Biochemist: The target is a DUF218 domain-containing protein, with this sequence: MAWFFAPLLDSPRSGRDPAAVAPGSTQPGTSGSPWVITALIDDPWRSHSALMLWRQRPGAILVFQGNGEYQAITRRNLEDRGLWPEDTSRLLRLLPGCDTLGQITALARRLESWPRAGHLTIVTAETHMARTLAIARIVYAGTGWQVDGYVSDTDDLRPESPLRLWRDQVRSTLWRLTGWDGRLDGNDCR

The starting minibinder is: MFEELVRRMESYVQIAPGIYLFYDYDDNAYLFNKDTDELEQVRATLEDINPKTGKMDFSIERINR

Modelled complex:
Amino acid sequence: MAWFFAPLLDSPRSGRDPAAVAPGSTQPGTSGSPWVITALIDDPWRSHSALMLWRQRPGAILVFQGNGEYQAITRRNLEDRGLWPEDTSRLLRLLPGCDTLGQITALARRLESWPRAGHLTIVTAETHMARTLAIARIVYAGTGWQVDGYVSDTDDLRPESPLRLWRDQVRSTLWRLTGWDGRLDGNDCR
Amino acid sequence: MFEELVRRMESYVQIAPGIYLFYDYDDNAYLFNKDTDELEQVRATLEDINPKTGKMDFSIERINR
Repeated sequence: MAWFFAPLLDSPRSGRDPAAVAPGSTQPGTSGSPWVITALIDDPWRSHSALMLWRQRPGAILVFQGNGEYQAITRRNLEDRGLWPEDTSRLLRLLPGCDTLGQITALARRLESWPRAGHLTIVTAETHMARTLAIARIVYAGTGWQVDGYVSDTDDLRPESPLRLWRDQVRSTLWRLTGWDGRLDGNDCR
Repeated sequence: MFEELVRRMESYVQIAPGIYLFYDYDDNAYLFNKDTDELEQVRATLEDINPKTGKMDFSIERINR
């Protein structure tokens, strides 16, 4: 794990690394299978952590998600530190829906046009990981994509409610069956 | 014009220096030249991804009307 912006001091944010749990699973560059790394919009450390992981994986495609304002702030922050990649041919920019489900389904729709499935790593905070993976496994079920998570740095360590997890599993299933994500006000934070 | 496309399009990726492939929310593809501000609707198919470099190989066809 690369800690370019973290001090060498032990960080409580470096809990179990789900990407490290994948030894022996599909890796980028094997059998021509793509590896996609994406950060979910919530705090800027997710995009930074996703970029650092992506730099360790030369064949991976990095997906930045977020509305134009979030993406502009993220790009400016990385440019100011000299971290924005000079070659963006492996960088996909995507405007997602408002919440975790909207972001995961937007990527799933974009990946439908790809010639084959592969490995998807979703970067998010430790406290959001269970809900994120539960949603993604429903959304990507049967697509051939192998989904795992990568824990980003974050200041927010509050546990999420089990009711929120249950709600989002139901919403994910609804989306798989109908294409509607269960929001009455539309899921358009574009 | 580039910044407006970034705000309004569903996604984009750079495919060559100064050349961007955009998709709208109806999955229509557009080829944009940042140096000339020319935008052209195309049919784009991702044919392959190089496993060593992550380079995305697109097949681009013009849509003439």

Structural biologist: All the structures and outcomes we discuss are computed predictions, not laboratory measurements.

Biochemist: The first variant is Y12→R + I49→T. Binder Y12, on strand 1, lies against target R93 and hydrogen-bonds with it, including backbone to backbone. I49, on strand 4, touches target P34 and W114. What happens?

Structural biologist: It ranks far lower, so the starting design stays. The binder cannot be placed reliably, leaving its new contacts unknown. Arginine may be repelled by target R93, and threonine offers less nonpolar surface, but the effects cannot be separated.

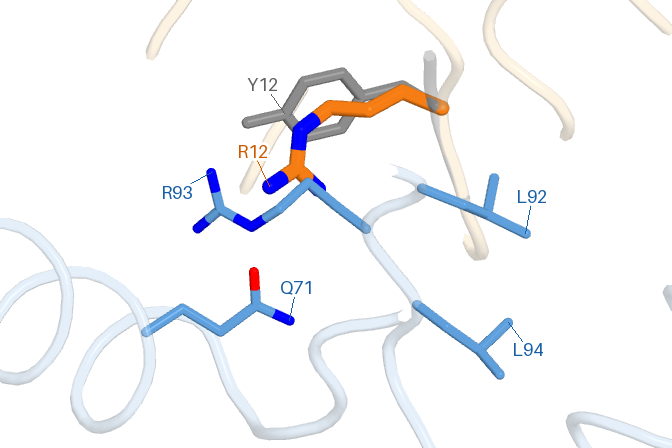
Y12→R laid onto the earlier pose, with the old side chain gray, the new one orange, and target Q71, L92, R93 and L94 blue. These views use one predicted model apiece and draw its polar contacts as dashes; the text follows the consensus of the predictions, so the two can differ.

Biochemist: Binder Q14, on strand 1, hydrogen-bonds to target T88. What about Q14→E?

Structural biologist: It is predicted to be tolerated, with no real gain, and is not kept. Glutamate has a similar reach and still bonds to T88, which may explain the tie.

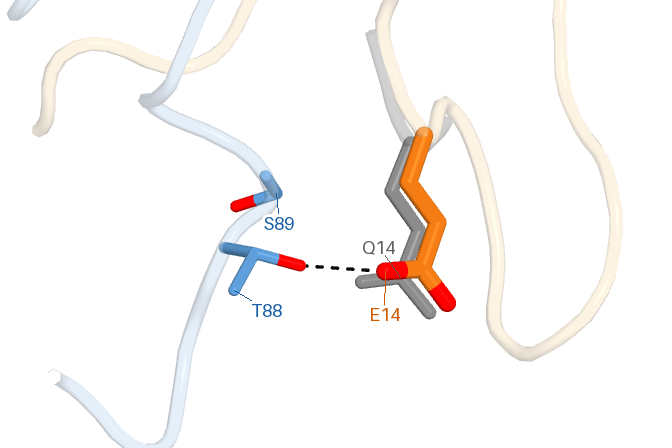
Q14→E beside target T88 and S89.

Biochemist: How does P51→T fare? That binder loop proline rests against target G32.

Structural biologist: It ranks higher and becomes the best design so far. Threonine touches both G32 and S33 of the target. Unlike proline, it has a backbone NH and more freedom to turn, which probably helps the two loops fit together.

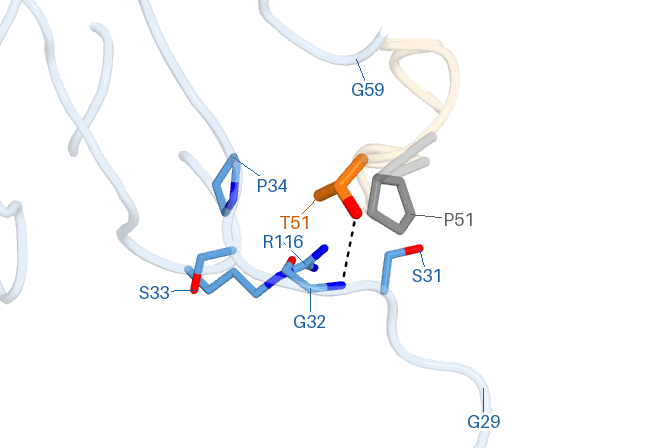
P51→T with target G29, G32, S33 and P34.

Biochemist: Next is E10→D + E47→A. Binder E10, on strand 1, has a backbone hydrogen bond with target L95 and a salt bridge to target R110. E47, on strand 4, only grazes target P115.

Structural biologist: The pair ranks lower and is dropped. Aspartate keeps both interactions, alanine still grazes P115, and binder S11 gains a hydrogen bond to R110. The contacts do not explain the decline.

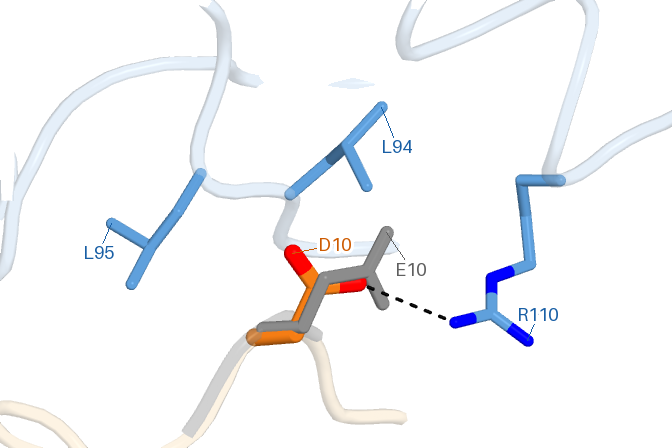
E10→D near target L94, L95 and R110.

Biochemist: And S11→L? This strand 1 serine sits against target L94.

Structural biologist: That replacement is predicted to be advantageous and joins T51 in the best design so far. Leucine reaches target L92, L94 and R110. Binder E10 and V13 gain contact with L94 and L92 respectively, and the backbone of binder D24 bonds to R110. A larger nonpolar side chain probably covers this leucine-rich patch better.

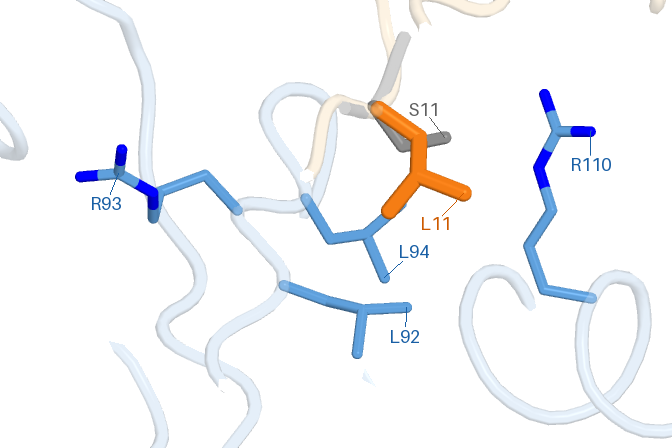
S11→L with target L92, R93, L94 and R110.

Biochemist: In binder helix 1, V6 just brushes target L95. What does V6→F do?

Structural biologist: It ranks far lower, so valine stays. Phenylalanine meets target Q71 and R93, and binder K52 gains a backbone bond with target G59. However, binder L11 loses target L92, and binder Y12 loses a hydrogen bond to R93. The bulky ring may disturb the fit of strand 1.

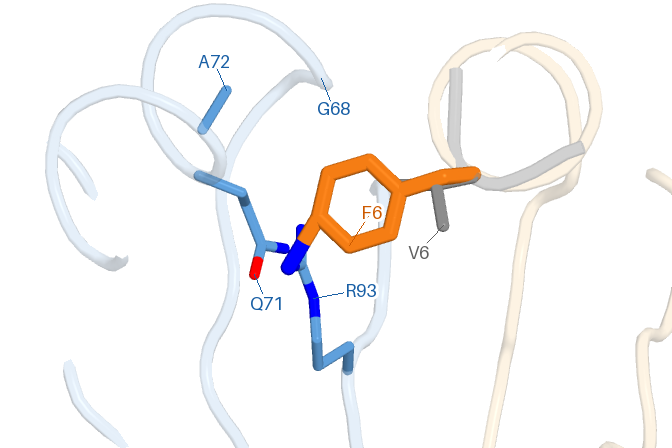
V6→F near target G68, Q71, A72 and R93.

Biochemist: What about E10→Y? The glutamate now touches target L94, besides its backbone bond with L95 and salt bridge to R110.

Structural biologist: Tyrosine is predicted to be damaging and is not kept. It preserves the L94 and L95 contacts and bonds to the backbone of target A106, but the salt bridge goes. Binder D24 also loses its bond to R110, and binder L11 its contact with L92. A neutral ring seems a poor substitute for a carboxylate beside this arginine.

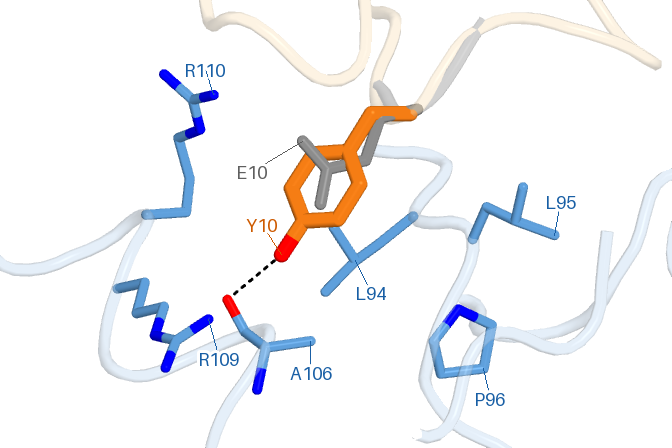
E10→Y with target L94, L95, A106 and R110.

Biochemist: Binder M56, on strand 5, nestles against target I61 and L92. How does M56→F compare?

Structural biologist: It ranks lower, and methionine remains. The ring keeps those partners and adds target W114, while binder K52 gains a backbone bond with target G59, so the contacts give no clear reason. Perhaps flexible methionine fits more comfortably.

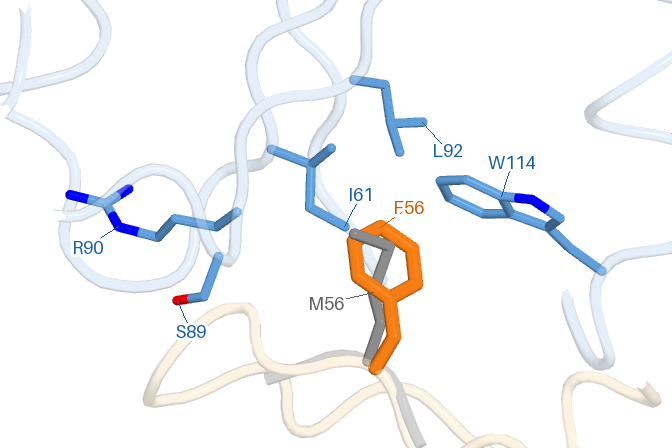
M56→F among target I61, L92 and W114.

Biochemist: Then D24→Y, on strand 2, where the binder's backbone hydrogen-bonds to target R110?

Structural biologist: The ranking is about the same, so aspartate stays. The bond persists, and binder Y25 gains a hydrogen bond to target R190. Since position 24 interacts through its backbone, its side chain probably matters little.

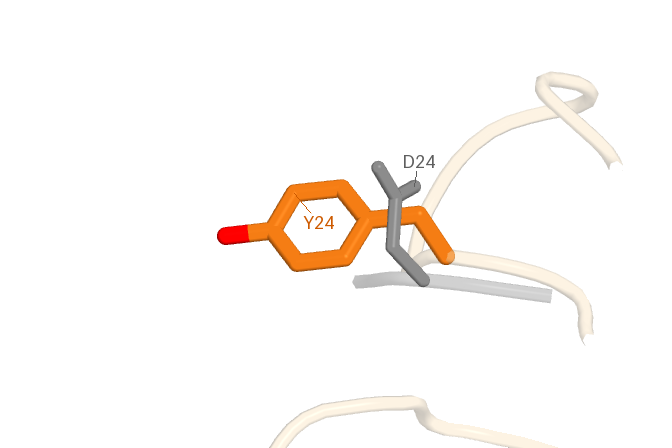
D24→Y, with no target residue close enough to be drawn.

Biochemist: Consider R7→H + Q14→E. Binder R7, in helix 1, hardly reaches target L95, and Q14 bonds to target T88.

Structural biologist: Together they rank higher, and both enter the best design so far. Histidine settles against target G68 and glutamate keeps the T88 bond, although binder Y12 loses a hydrogen bond to target R93. Q14→E alone makes little difference in the starting design, which hints at histidine, but no variant isolates R7→H.

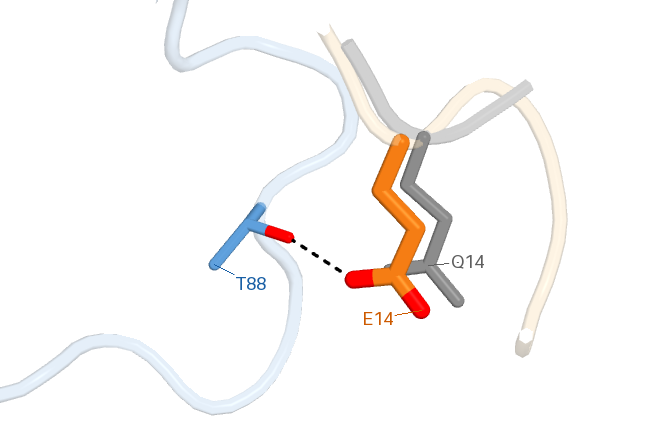
Q14→E beside target T88.

Biochemist: What happens with E10→W + Y12→N? Binder E10 engages target L94, L95 and R110. Y12 has a backbone bond with target R93 and leans on R93 and L95.

Structural biologist: This variant is predicted to be severely damaging and is discarded. Both positions keep their backbone bonds, but tryptophan touches R110 without a salt bridge, and asparagine no longer reaches L95. Binder V13, D24 and Y25 lose contacts too. Backbone pairing alone appears insufficient, though either replacement could be responsible.

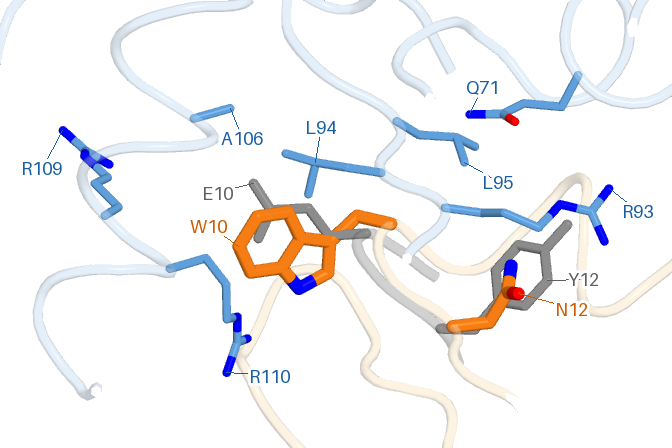
E10→W + Y12→N with target R93, L94, L95 and R110.

Biochemist: Binder D26 lies in a loop with no consistent target contact. What about D26→G?

Structural biologist: Glycine is predicted to be tolerated, ranking about level, and is not adopted. It makes no lasting contact either, so the interface probably depends little on this side chain.

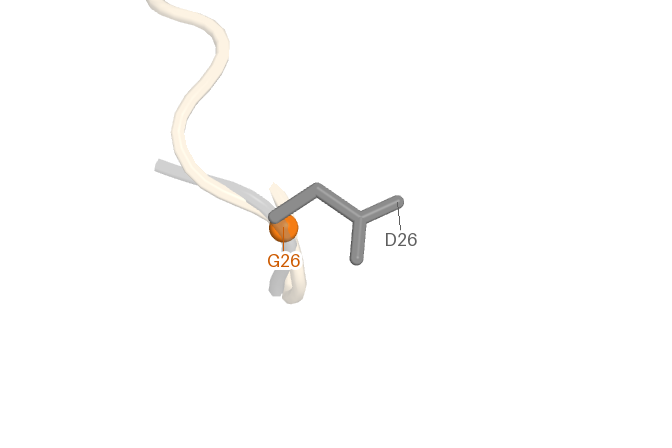
D26→G, with no target residue near enough to show.

Biochemist: And Y23→V? That strand 2 tyrosine lies against target R110.

Structural biologist: Valine ranks lower, so tyrosine stays. The smaller side chain only skims R110, and the binder shifts. Binder E10 loses target L94 and its backbone bond with L95, meeting L92 instead, while binder H7 moves from target G68 to R75. Aromatic rings pair well with arginine, and this one may help hold the binder in position.

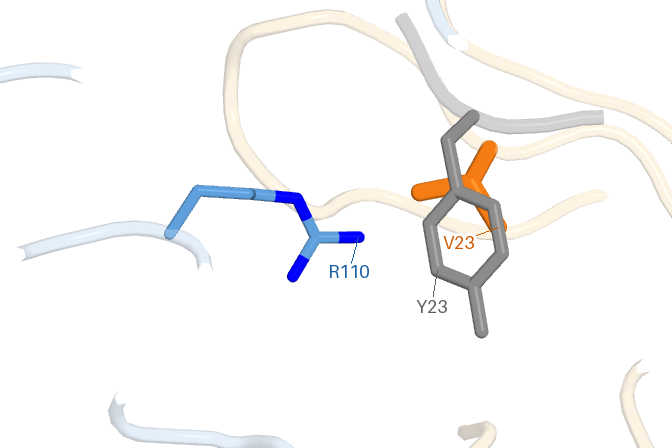
Y23→V beside target R110, with the old binder laid onto the new pose.

Biochemist: Binder L11 currently touches target L94 and R110. What does the reversal L11→S do?

Structural biologist: It is predicted to be damaging, and leucine is retained. Serine touches only L94. Binder Y12 regains a hydrogen bond to target R93, but binder V13 loses target S89 and L92, and binder D24 loses its R110 bond. This supports the idea that leucine helps seat its neighbours.

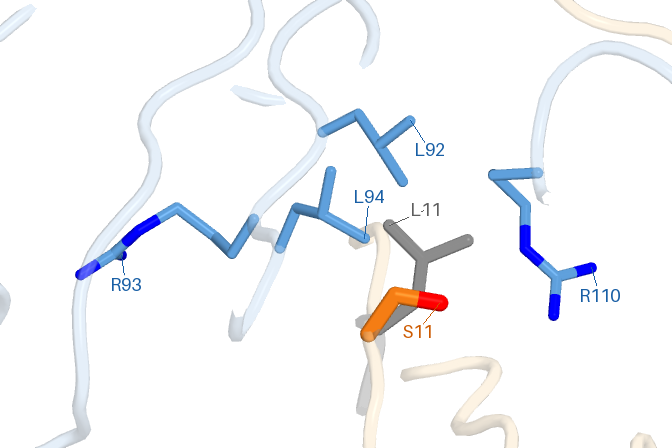
L11→S with target L92, R93, L94 and R110.

Biochemist: How about E10→P, replacing the glutamate that touches target L94, pairs with the L95 backbone and forms a salt bridge to R110?

Structural biologist: Proline ranks lower and is not carried forward. A backbone bond with L95 survives, but the L94 contact and salt bridge disappear, as do contacts made by binder V13, Y23 and Y25. The missing charge is a plausible cause, and proline may also strain the strand.

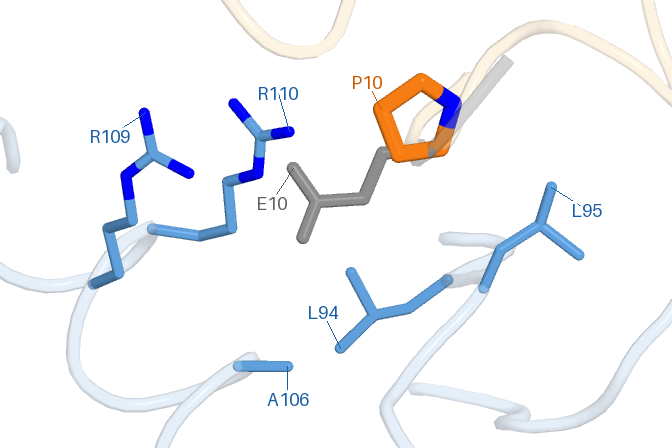
E10→P near target L94, L95 and R110.

Biochemist: What about I49→V + K55→R? Binder I49 touches target P34 and W114, and its backbone bonds to target R116. K55, on strand 5, has no stable target partner.

Structural biologist: The combination ranks lower and is set aside. Valine keeps those interactions and adds target I61, while arginine finds no regular partner. The contacts do not account for the result, and neither replacement can be singled out.

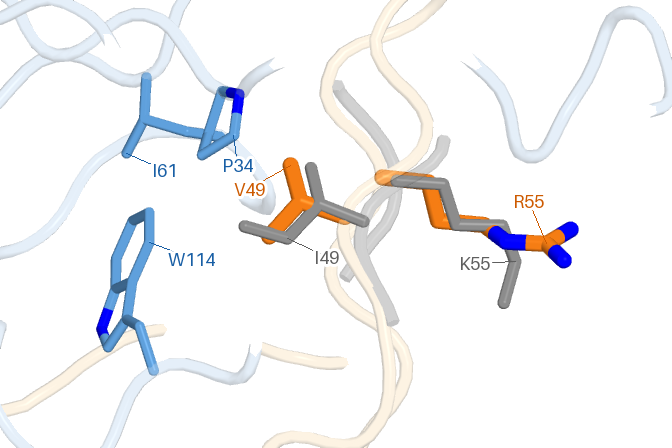
I49→V + K55→R with target P34, I61 and W114.

Biochemist: Which design is best overall?

Structural biologist: The one carrying R7→H + S11→L + Q14→E + P51→T. It ranks far higher than the start, and its interface is predicted with confidence. Its sequence is: MFEELVHRMELYVEIAPGIYLFYDYDDNAYLFNKDTDELEQVRATLEDINTKTGKMDFSIERINR

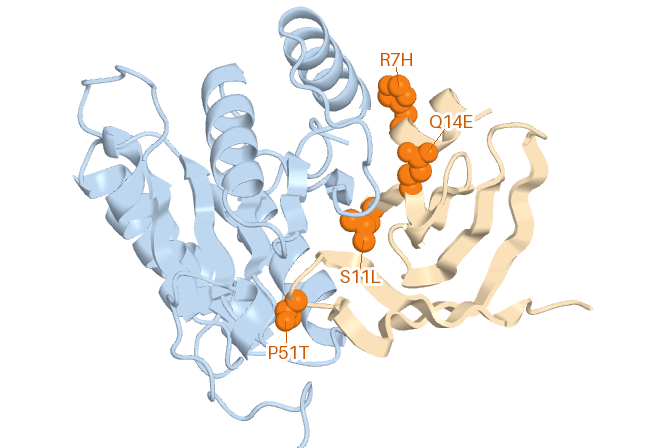
The final complex, with the target pale blue, the binder pale orange, and side chains that differ from the start as orange spheres.

Biochemist: So what does this target want from a binder?

Structural biologist: The predictions favor a binder strand that pairs with the backbone of target R93 and L95. On it, they prefer glutamate at 10 for the salt bridge to target R110, and leucine at 11 to cover target L94. Tyrosine at 12 seems worth keeping, though it is only replaced alongside other changes. Position 14 can reach target T88 with glutamine or glutamate, and the best design combines glutamate there with histidine at 7, against target G68. Target R110 is a hub, also met by the binder's aromatic Y23, acidic D27 and D24 backbone.

Elsewhere, the binder's nonpolar L46, I49 and M56 cover a patch including target P34, I61 and W114, and binder D48 forms a salt bridge with target R116. Threonine is favored over proline at 51, where it hydrogen-bonds to the backbone of target G29 and G32 in the final model.

The predictions argue against phenylalanine at 6 or 56, removing the charge at 10, and shrinking 11 or 23. Extra contacts alone are no guarantee of a higher rank.